Target, the His-Xaa-Ser system protein HxsD from Pedobacter lusitanus (possibly one domain of it): MNLEYNVKLIYSNLCNAMIRNVNNNFYSISFDILQNEDIQVKIILYSYNEDEKNLVEDLMAEFSALEEKNNVLAAILTTDFKELKLRYKIYESTNS

Starting binder, a nanobody numbered sequentially rather than by an antibody scheme: EVQLVESGGGLVQAGGSLRLSCVASGIDSISSYMAWYRQPPGNERDWVATILRDRTTYADSVKGRFTVSRDNAKNTLYLQMNSLEPEDTATYYCWDFWYDIWGQGTLVTVSS

Computed backbone of the complex, before any changes:
């Protein structure tokens, strides 16, 4: 099993976790696979509100449950659009 | 203002145990999404464990030896460290996801 195949499985799991857990305040969602195969997710939001807090928690909880083999790190969360996205980009808003 | 204060570090022999505490102030209840990190002397900060609601995840190097728990009544996050090894020597930090804040850290030294 190669790294490209593992990336596709992780991508699919994260896409599934996004169903009903993303709203108009999400700017981007990206991930990377670290050298030890831990998964880092990065979420860039337009703003922090109670709704987004709950959505991010639901998203990360569902994703972590789907990723049985790999450890999922605490997500990186920011509202700074100038921060670099991680290597694998899964979602980007068109509201630029 | 939300603040995190770690405590419980100290000197312990290999095979020993310690329980670290992270007390949150400035909020009514401790956050549901928090993590423990550690910084070994002369090295970068490494992820140790995450708690999100009732779900905990651990770095492979500590899995089975470390346990995260939360006491909502005391606004406190705990890290129970068992079977300590010299490689666990580090300054341990708690981190709050939503506020992006760190405590000042508590030093754990494991001697052989």
């Amino acid at each position: 099993m190669n790294l490209e195949y593992n990336v596709k499985l992780i991508y699919s799991n994260l896409c599934n976790a996004m169903i009903r857990n993303v709203n108009n305040n999400f700017y981007s969602i990206s991930f990377d696979i670290l050298q030890n195969e831990d998964i880092q997710v990065k979420i860039i939001l337009y703003s922090y509100n109670e709704d987004e807090k709950n959505l991010v928690e639901d998203l990360m909880a569902e994703f972590s449950a789907l990723e049985e083999k790999n450890n999922v790190l605490a997500a990186i969360l920011t509202t700074d659009f100038k921060e670099l996205k991680l290597r694998y980009k899964i979602y980007e808003s068109t509201n630029s | 203002e939300v603040q995190l204060v770690e405590s419980g570090g100290g000197l312990v022999q290999a095979g020993g145990s310690l329980r670290l505490s992270c007390v949150a102030s400035g909020i009514d209840s401790i956050s549901s999404y928090m993590a423990w990190y550690r910084q070994p002397p002369g090295n970068e900060r490494d992820w140790v464990a995450t708690i999100l609601r009732d779900r905990t995840t651990y770095a492979d190097s500590v899995k089975g030896r470390f346990t995260v728990s939360r006491d909502n009544a005391k606004n406190t996050l705990y890290l129970q460290m068992n079977s300590l090894e010299p490689e666990d020597t580090a300054t341990y930090y708690c981190w709050d996801f939503w506020y992006d804040i760190w405590g000042q850290g508590t030093l754990v030294t494991v001697s052989s």

The site has a helical side and a strand-and-loop side. On the target's helix, the acidic Glu57 and Asp58 lie near the nonpolar Val56, Met60 and Ala61. Alongside runs a loop from Asn71 to Ala75, leading into a strand that carries Leu77. All structures and binding effects described here are computed, not measured. Each mutant is made from the current lead, initially the starting binder, and compared with it.

## L52R and T57F

The pair L52R and T57F appears highly detrimental to predicted binding. In the lead, the binder's CDR2 residue Leu52 rests against target Glu57, Met60 and Ala61, while binder Thr57 only grazes target Val72. The mutant cannot be placed reliably on the target. Both side chains grow, so crowding is plausible, but their effects cannot be separated.

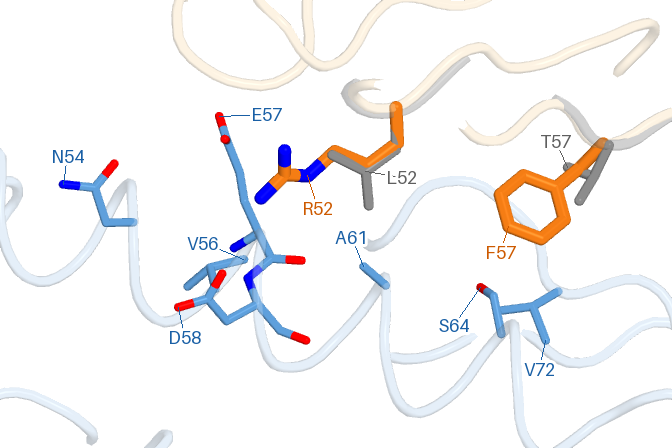
L52R and T57F laid onto the lead's pose near target Glu57, Ala61 and Val72, with old side chains gray, new ones orange and target residues blue. Dashes in these pictures mark polar contacts in a single prediction; some don't hold up in repeat predictions, and the text doesn't count them.

## Y33D

For Y33D, the predicted verdict is strongly unfavorable. The binder's Tyr33, in CDR1, spans the site, touching target Glu57, Met60 and Ala74 and hydrogen bonding to the backbone of Ala75. With aspartate, no dependable binding mode emerges. It probably falls short of these partners, and it brings a negative charge near target Glu57.

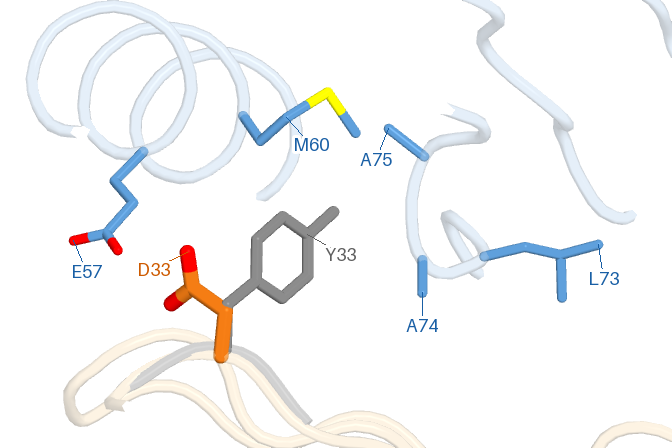
Y33D laid onto the lead's pose, with target Glu57, Met60, Ala74 and Ala75.

## L52F

Introducing L52F sharply decreases the binder's predicted affinity. Leucine's contacts with target Glu57, Met60 and Ala61 give way to an unresolved complex. Since phenylalanine is also hydrophobic, the likely problem is shape: a rigid ring may not fit this close to the helix.

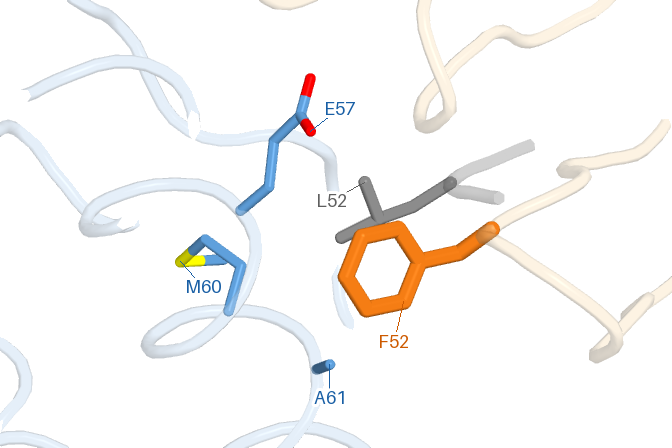
L52F with target Glu57, Met60 and Ala61.

## Y33S, T50G and Y58P

Together, Y33S, T50G and Y58P are predicted to weaken binding greatly. The replacements remove the binder's Tyr33 ring, strip the Thr50 side chain that meets target Ala74, and put proline where the Tyr58 backbone hydrogen bonds to target Asn71. The mutant's position on the target is uncertain, and any of these changes could be responsible.

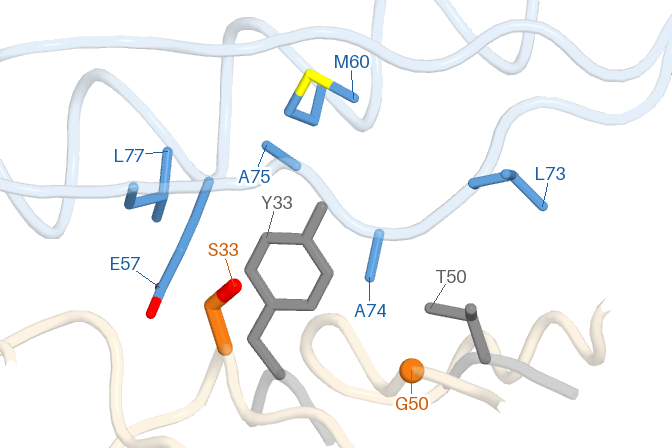
Y33S and T50G with target Met60, Leu73, Ala74 and Ala75.

## S32G, R55T and F97V

The S32G, R55T and F97V mutant looks like an improvement in predicted binding. In CDR3, binder Val97 keeps the contact with target Leu77 but gives up those phenylalanine made with Val56 and Ala75, while binder Trp98 now reaches target Leu45. Binder Gly32 loses serine's hydrogen bond to target Glu57, and Thr55 drops arginine's contacts with target Ser64 and Ala65.

Smaller side chains may let the loops settle better, although the mostly lost contacts do not explain the gain. All three replacements carry forward.

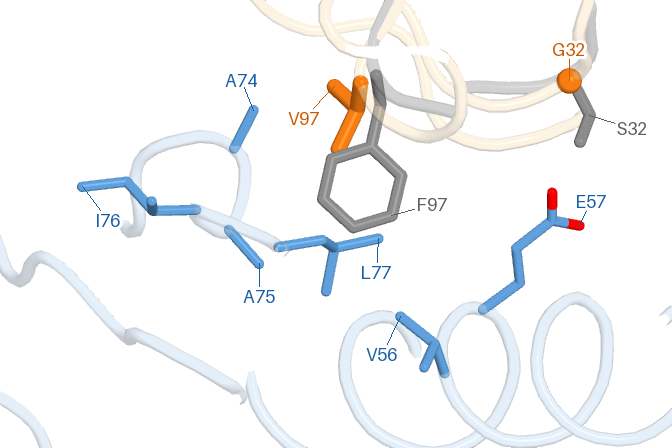
F97V and S32G with target Val56, Glu57, Ala75 and Leu77.

## A35I and V97Y

After A35I and V97Y, the binder shows a large loss in predicted affinity. Locally, contacts grow: binder Ile35 presses on target Ala74, which alanine only brushed, and binder Tyr97 adds target Ala74, Ala75 and a hydrogen bond to the Ala75 backbone. Binder Trp98 also engages target Glu57. However, binder Tyr33 leaves target Glu57 and Met60, and binder Thr50 leaves Ala74. The added bulk seems to displace existing contacts.

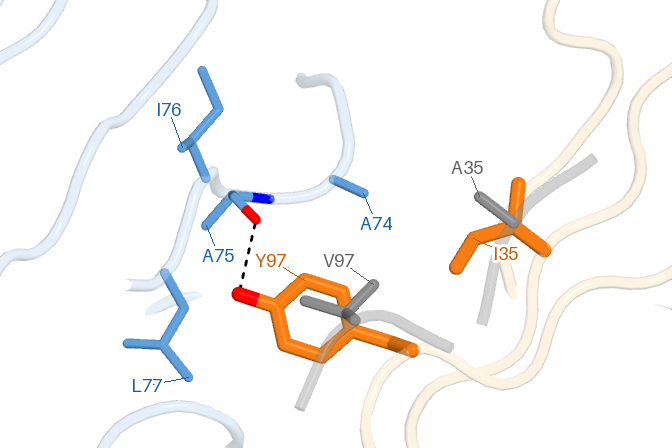
V97Y and A35I with target Ala74, Ala75 and Leu77.

## R53P

R53P appears severely detrimental to modelled binding. The binder's Arg53, in CDR2, forms salt bridges with target Glu57 and Asp58 and a hydrogen bond to the Asn54 backbone. Proline merely touches Glu57, and binder Tyr33 and Thr50 lose contacts too. Losing the charge opposite this acidic patch is the likely cause, though proline may also distort the loop.

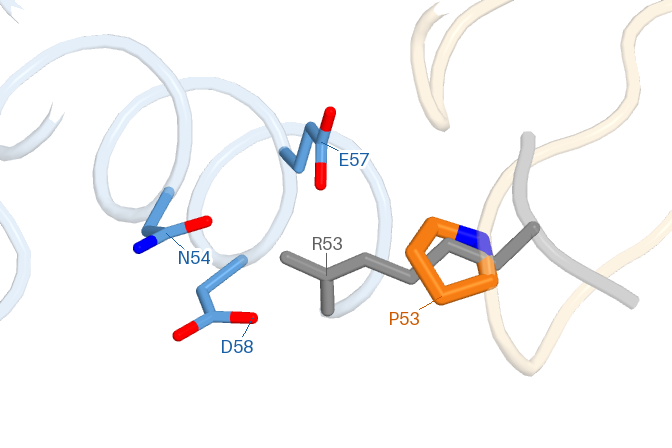
R53P with target Asn54, Glu57 and Asp58.

## T50I and D100Q

Looking at T50I with D100Q, the predicted verdict is favorable. In CDR2, binder Ile50 covers target Leu73 as well as Ala74, a sensible match for this nonpolar stretch. In CDR3, Asp100 had no lasting partner, whereas the longer, neutral Gln100 touches target Leu77 and hydrogen bonds to its backbone and to target Tyr48.

Elsewhere, binder Tyr33 gains target Val56 and binder Trp47 bonds to target Asp38, while binder Asp60 and Lys63 lose their bonds to target Asn71. Either replacement could drive the gain, and both join the lead.

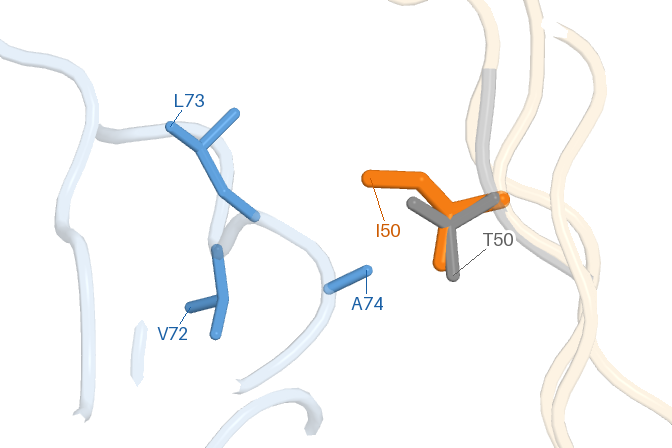
T50I with target Val72, Leu73 and Ala74.

## V97M

Introducing V97M lowers predicted affinity. Methionine keeps valine's contact with target Leu77 and extends to Val56, and binder Tyr99 gains a hydrogen bond to target Glu50. But binder Tyr33 loses Val56, and the bonds from binder Gln100 to target Tyr48 and binder Trp47 to target Asp38 disappear. The longer side chain may be competing with Tyr33 for space.

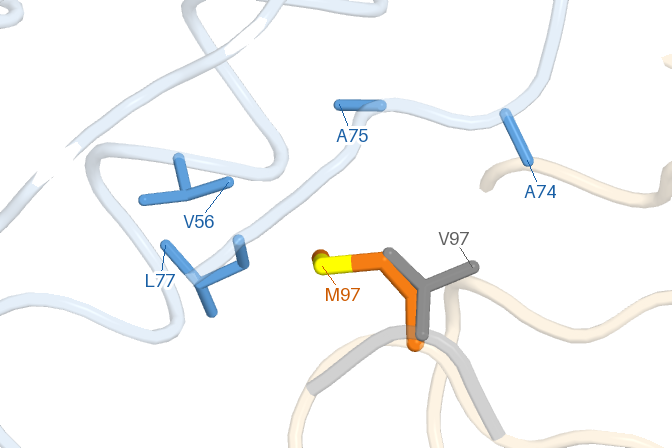
V97M with target Val56 and Leu77.

## W98Y

W98Y is predicted to leave binding about unchanged. Like tryptophan, tyrosine at this CDR3 position nestles among target Leu45, Tyr48, Glu52, Lys53, Val56 and Leu77, and it adds a hydrogen bond to the Asn49 backbone. Other contacts shift both ways, with binder Val97 trading target Leu77 for Ala74. Either aromatic ring seems to suit the pocket, and the lead keeps Trp98.

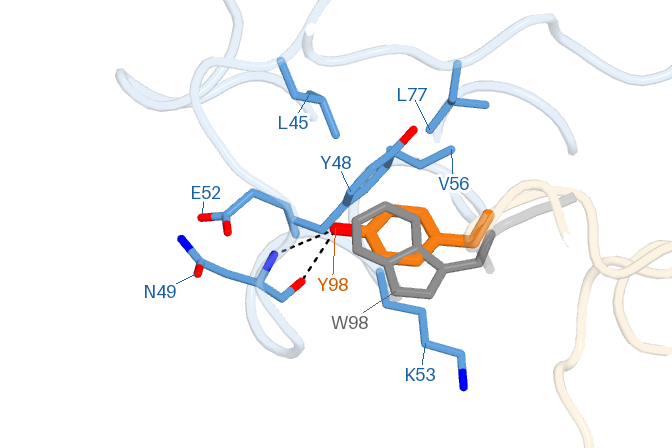
W98Y with target Leu45, Tyr48, Asn49, Lys53 and Leu77.

## Y33F, I50F and R53M

The Y33F, I50F and R53M mutant looks like a big step backward in predicted binding. It removes the binder's Tyr33 hydroxyl, enlarges the residue facing target Leu73 and Ala74, and takes away the charge paired with target Glu57 and Asp58. No trustworthy complex results, so the damage cannot be traced to one replacement.

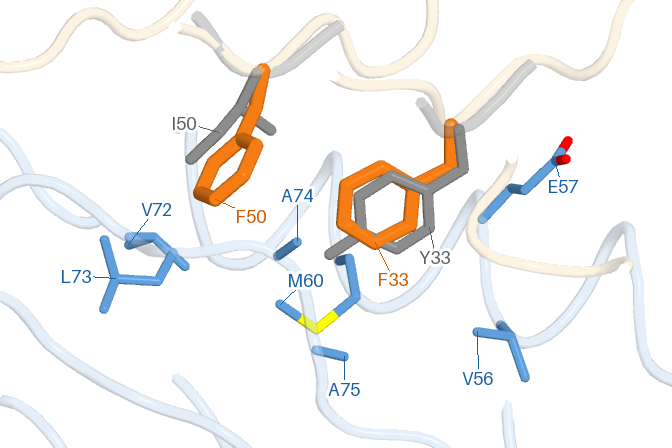
Y33F and I50F with target Met60, Leu73, Ala74 and Ala75.

## Y33L, R53K and Q100W

With Y33L, R53K and Q100W, predicted affinity falls far below that of the current lead. Leucine cannot reproduce the bond from binder Tyr33 to the target's Ala75 backbone, and tryptophan puts a large ring where binder Gln100 bonded to target Tyr48 and Leu77. Lysine keeps the positive charge, but with the complex unresolved, it is unclear whether it can stand in for binder Arg53.

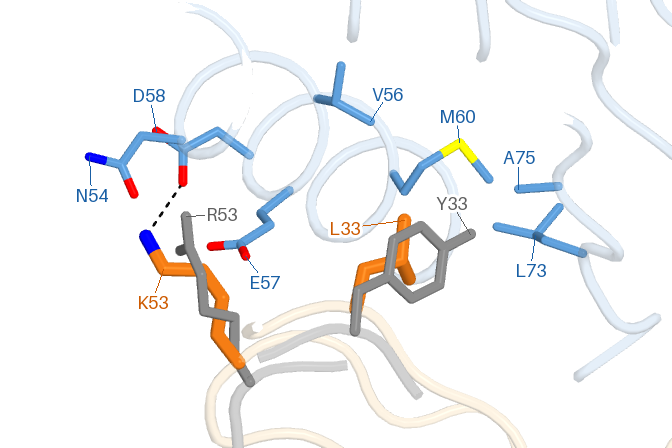
Y33L and R53K with target Glu57, Asp58, Met60 and Ala75.

## Y33F and Q100G

The combination of Y33F and Q100G appears detrimental to computed binding. Binder Phe33 still lies against target Met60, Ala74 and Ala75, but loses Val56, Glu57 and the backbone hydrogen bond. Binder Gly100 gives up glutamine's bonds to target Tyr48 and Leu77, and binder Val97 slips from Leu77 to Ala75. The ring seems to preserve much of the packing, with the cost plausibly coming from lost hydrogen bonds at either position.

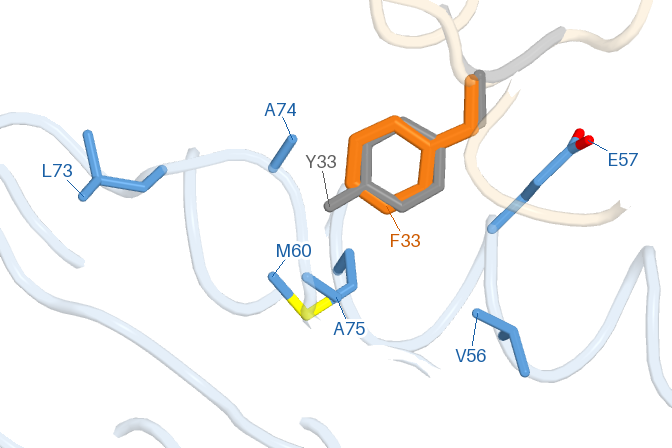
Y33F with target Val56, Glu57, Met60, Ala74 and Ala75.

## Y33S, I50N and Y99F

For Y33S, I50N and Y99F, the modelled verdict is strongly unfavorable. Binder Ser33 retains only a faint contact with target Glu57. Binder Asn50 stays against target Leu73 and Ala74 and adds hydrogen bonds to the Val72 and Ala74 backbone, while binder Phe99 loses tyrosine's marginal contact with target Lys53. Binder Trp98 also leaves target Val56. The gap left by the Tyr33 ring is the likeliest culprit, though this mutant does not isolate it.

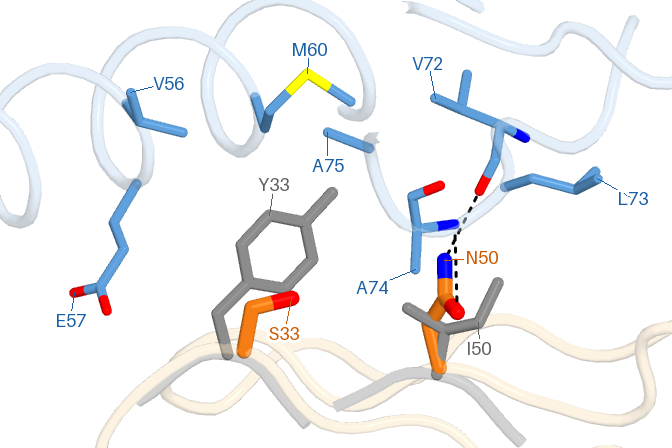
Y33S and I50N with target Glu57, Met60, Val72 and Ala74.

## Y33Q, R53Y and Y99H

Introducing Y33Q, R53Y and Y99H greatly decreases predicted affinity, and no reliable arrangement of the complex is found. Binder Tyr99 had little contact to lose. The other replacements remove the ring over target Met60 and Ala74 and the salt bridges to target Glu57 and Asp58, so they are the stronger suspects.

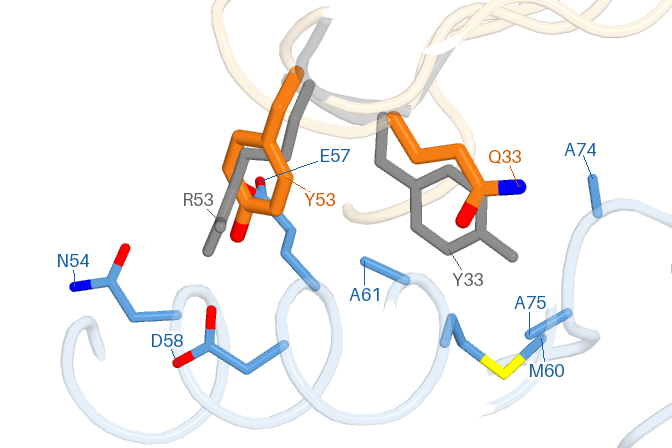
Y33Q and R53Y laid onto the lead's pose, with target Glu57, Asp58, Met60 and Ala75.

## W98L and Q100L

W98L and Q100L together are predicted to weaken binding drastically, leaving the binder without a settled placement. Leucine probably fills less of the pocket between target Leu45, Lys53 and Leu77 than binder Trp98 does. At binder position 100, its side chain cannot make glutamine's hydrogen bonds. Either loss could matter.

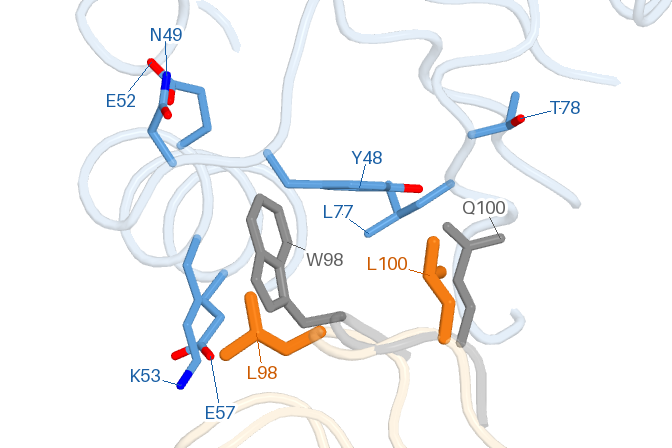
W98L and Q100L laid onto the lead's pose, with target Tyr48, Glu52, Lys53 and Leu77.

## L52S and Y58N

The L52S and Y58N mutant looks like a step forward in the predictions. Binder Ser52 keeps leucine's contacts with target Met60 and Ala61 and hydrogen bonds to the Glu57 backbone. Binder Asn58 only skims target Asn71, where tyrosine no longer had a stable contact.

Nearby, binder Gly32 bonds to target Glu57, binder Arg53 reaches target Ala61, and binder Thr55 bonds to the Ala61 backbone, although a few contacts lapse elsewhere. A smaller residue 52 may let the loops approach the helix, but Y58N could also contribute. Both carry forward.

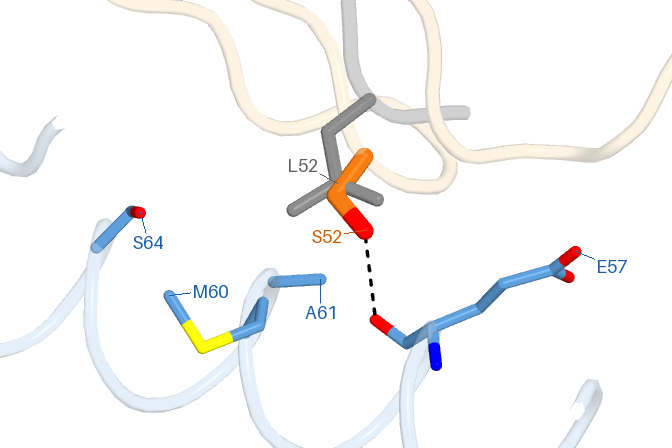
L52S with target Glu57, Met60, Ala61 and Ser64.

## S52V

After S52V, the binder shows a gain in predicted affinity over the current lead. Valine gives up serine's hydrogen bond and sits against target Glu57, Met60 and Ala61, while binder Thr55 loses some packing with Ala61. A compact nonpolar side chain seems to fill this spot better than serine, without leucine's length. Val52 joins the lead.

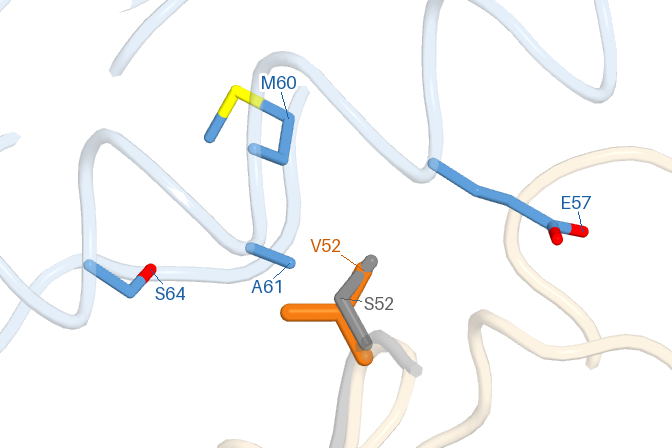
S52V with target Glu57, Met60 and Ala61.

## V52N

V52N appears detrimental to predicted binding. Asparagine hydrogen bonds to the target's Glu57 backbone but loses valine's contacts with Met60 and Ala61. Binder Arg53 and Thr55 also let go of target Ala61, and Thr55 leaves target Ser64. The new bond evidently does not make up for the lost packing, and Val52 stays.

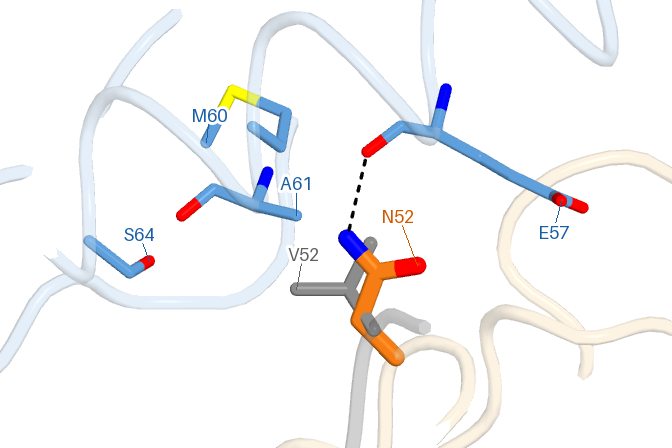
V52N with target Glu57, Met60, Ala61 and Ser64.

## The resulting design

The best design carries S32G, T50I, L52V, R55T, Y58N, F97V and D100Q. It is predicted to bind far better than the starting binder, with a confidently modelled interface.

Final sequence: EVQLVESGGGLVQAGGSLRLSCVASGIDSISGYMAWYRQPPGNERDWVAIIVRDTTTNADSVKGRFTVSRDNAKNTLYLQMNSLEPEDTATYYCWDVWYQIWGQGTLVTVSS

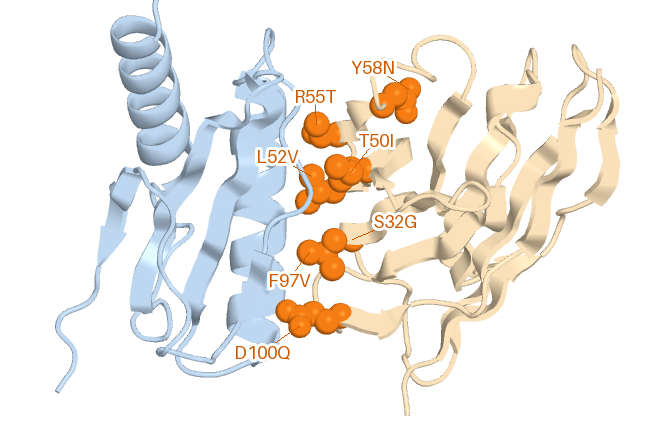
The whole final complex, with the target pale blue, the binder pale orange and side chains that differ from the start as orange spheres.

## What the target wants

The predictions favor an interface carried by binder positions 33, 53 and 98. Tyr33 covers target Val56, Met60 and Ala74 and bonds to the Ala75 backbone. Every mutant that changes it fares worse, though only aspartate is tested alone. Arg53 supplies positive charge opposite target Glu57 and Asp58. Position 98 suits an aromatic ring, tryptophan or tyrosine, in the pocket by target Leu45, Tyr48 and Leu77.

Around these, the predictions favor compact nonpolar side chains: valine at binder position 52 against the helix, and valine at 97 beside target Leu77. Binder Ile50 against target Leu73 and Ala74, and binder Gln100 bonding to target Tyr48 and Leu77, are supported as a pair.

The changes to avoid are added bulk at binder positions 52 and 97, loss of the Tyr33 ring, and proline in place of Arg53. In these models, an extra hydrogen bond or contact tends not to help when it costs the neighboring residues their packing.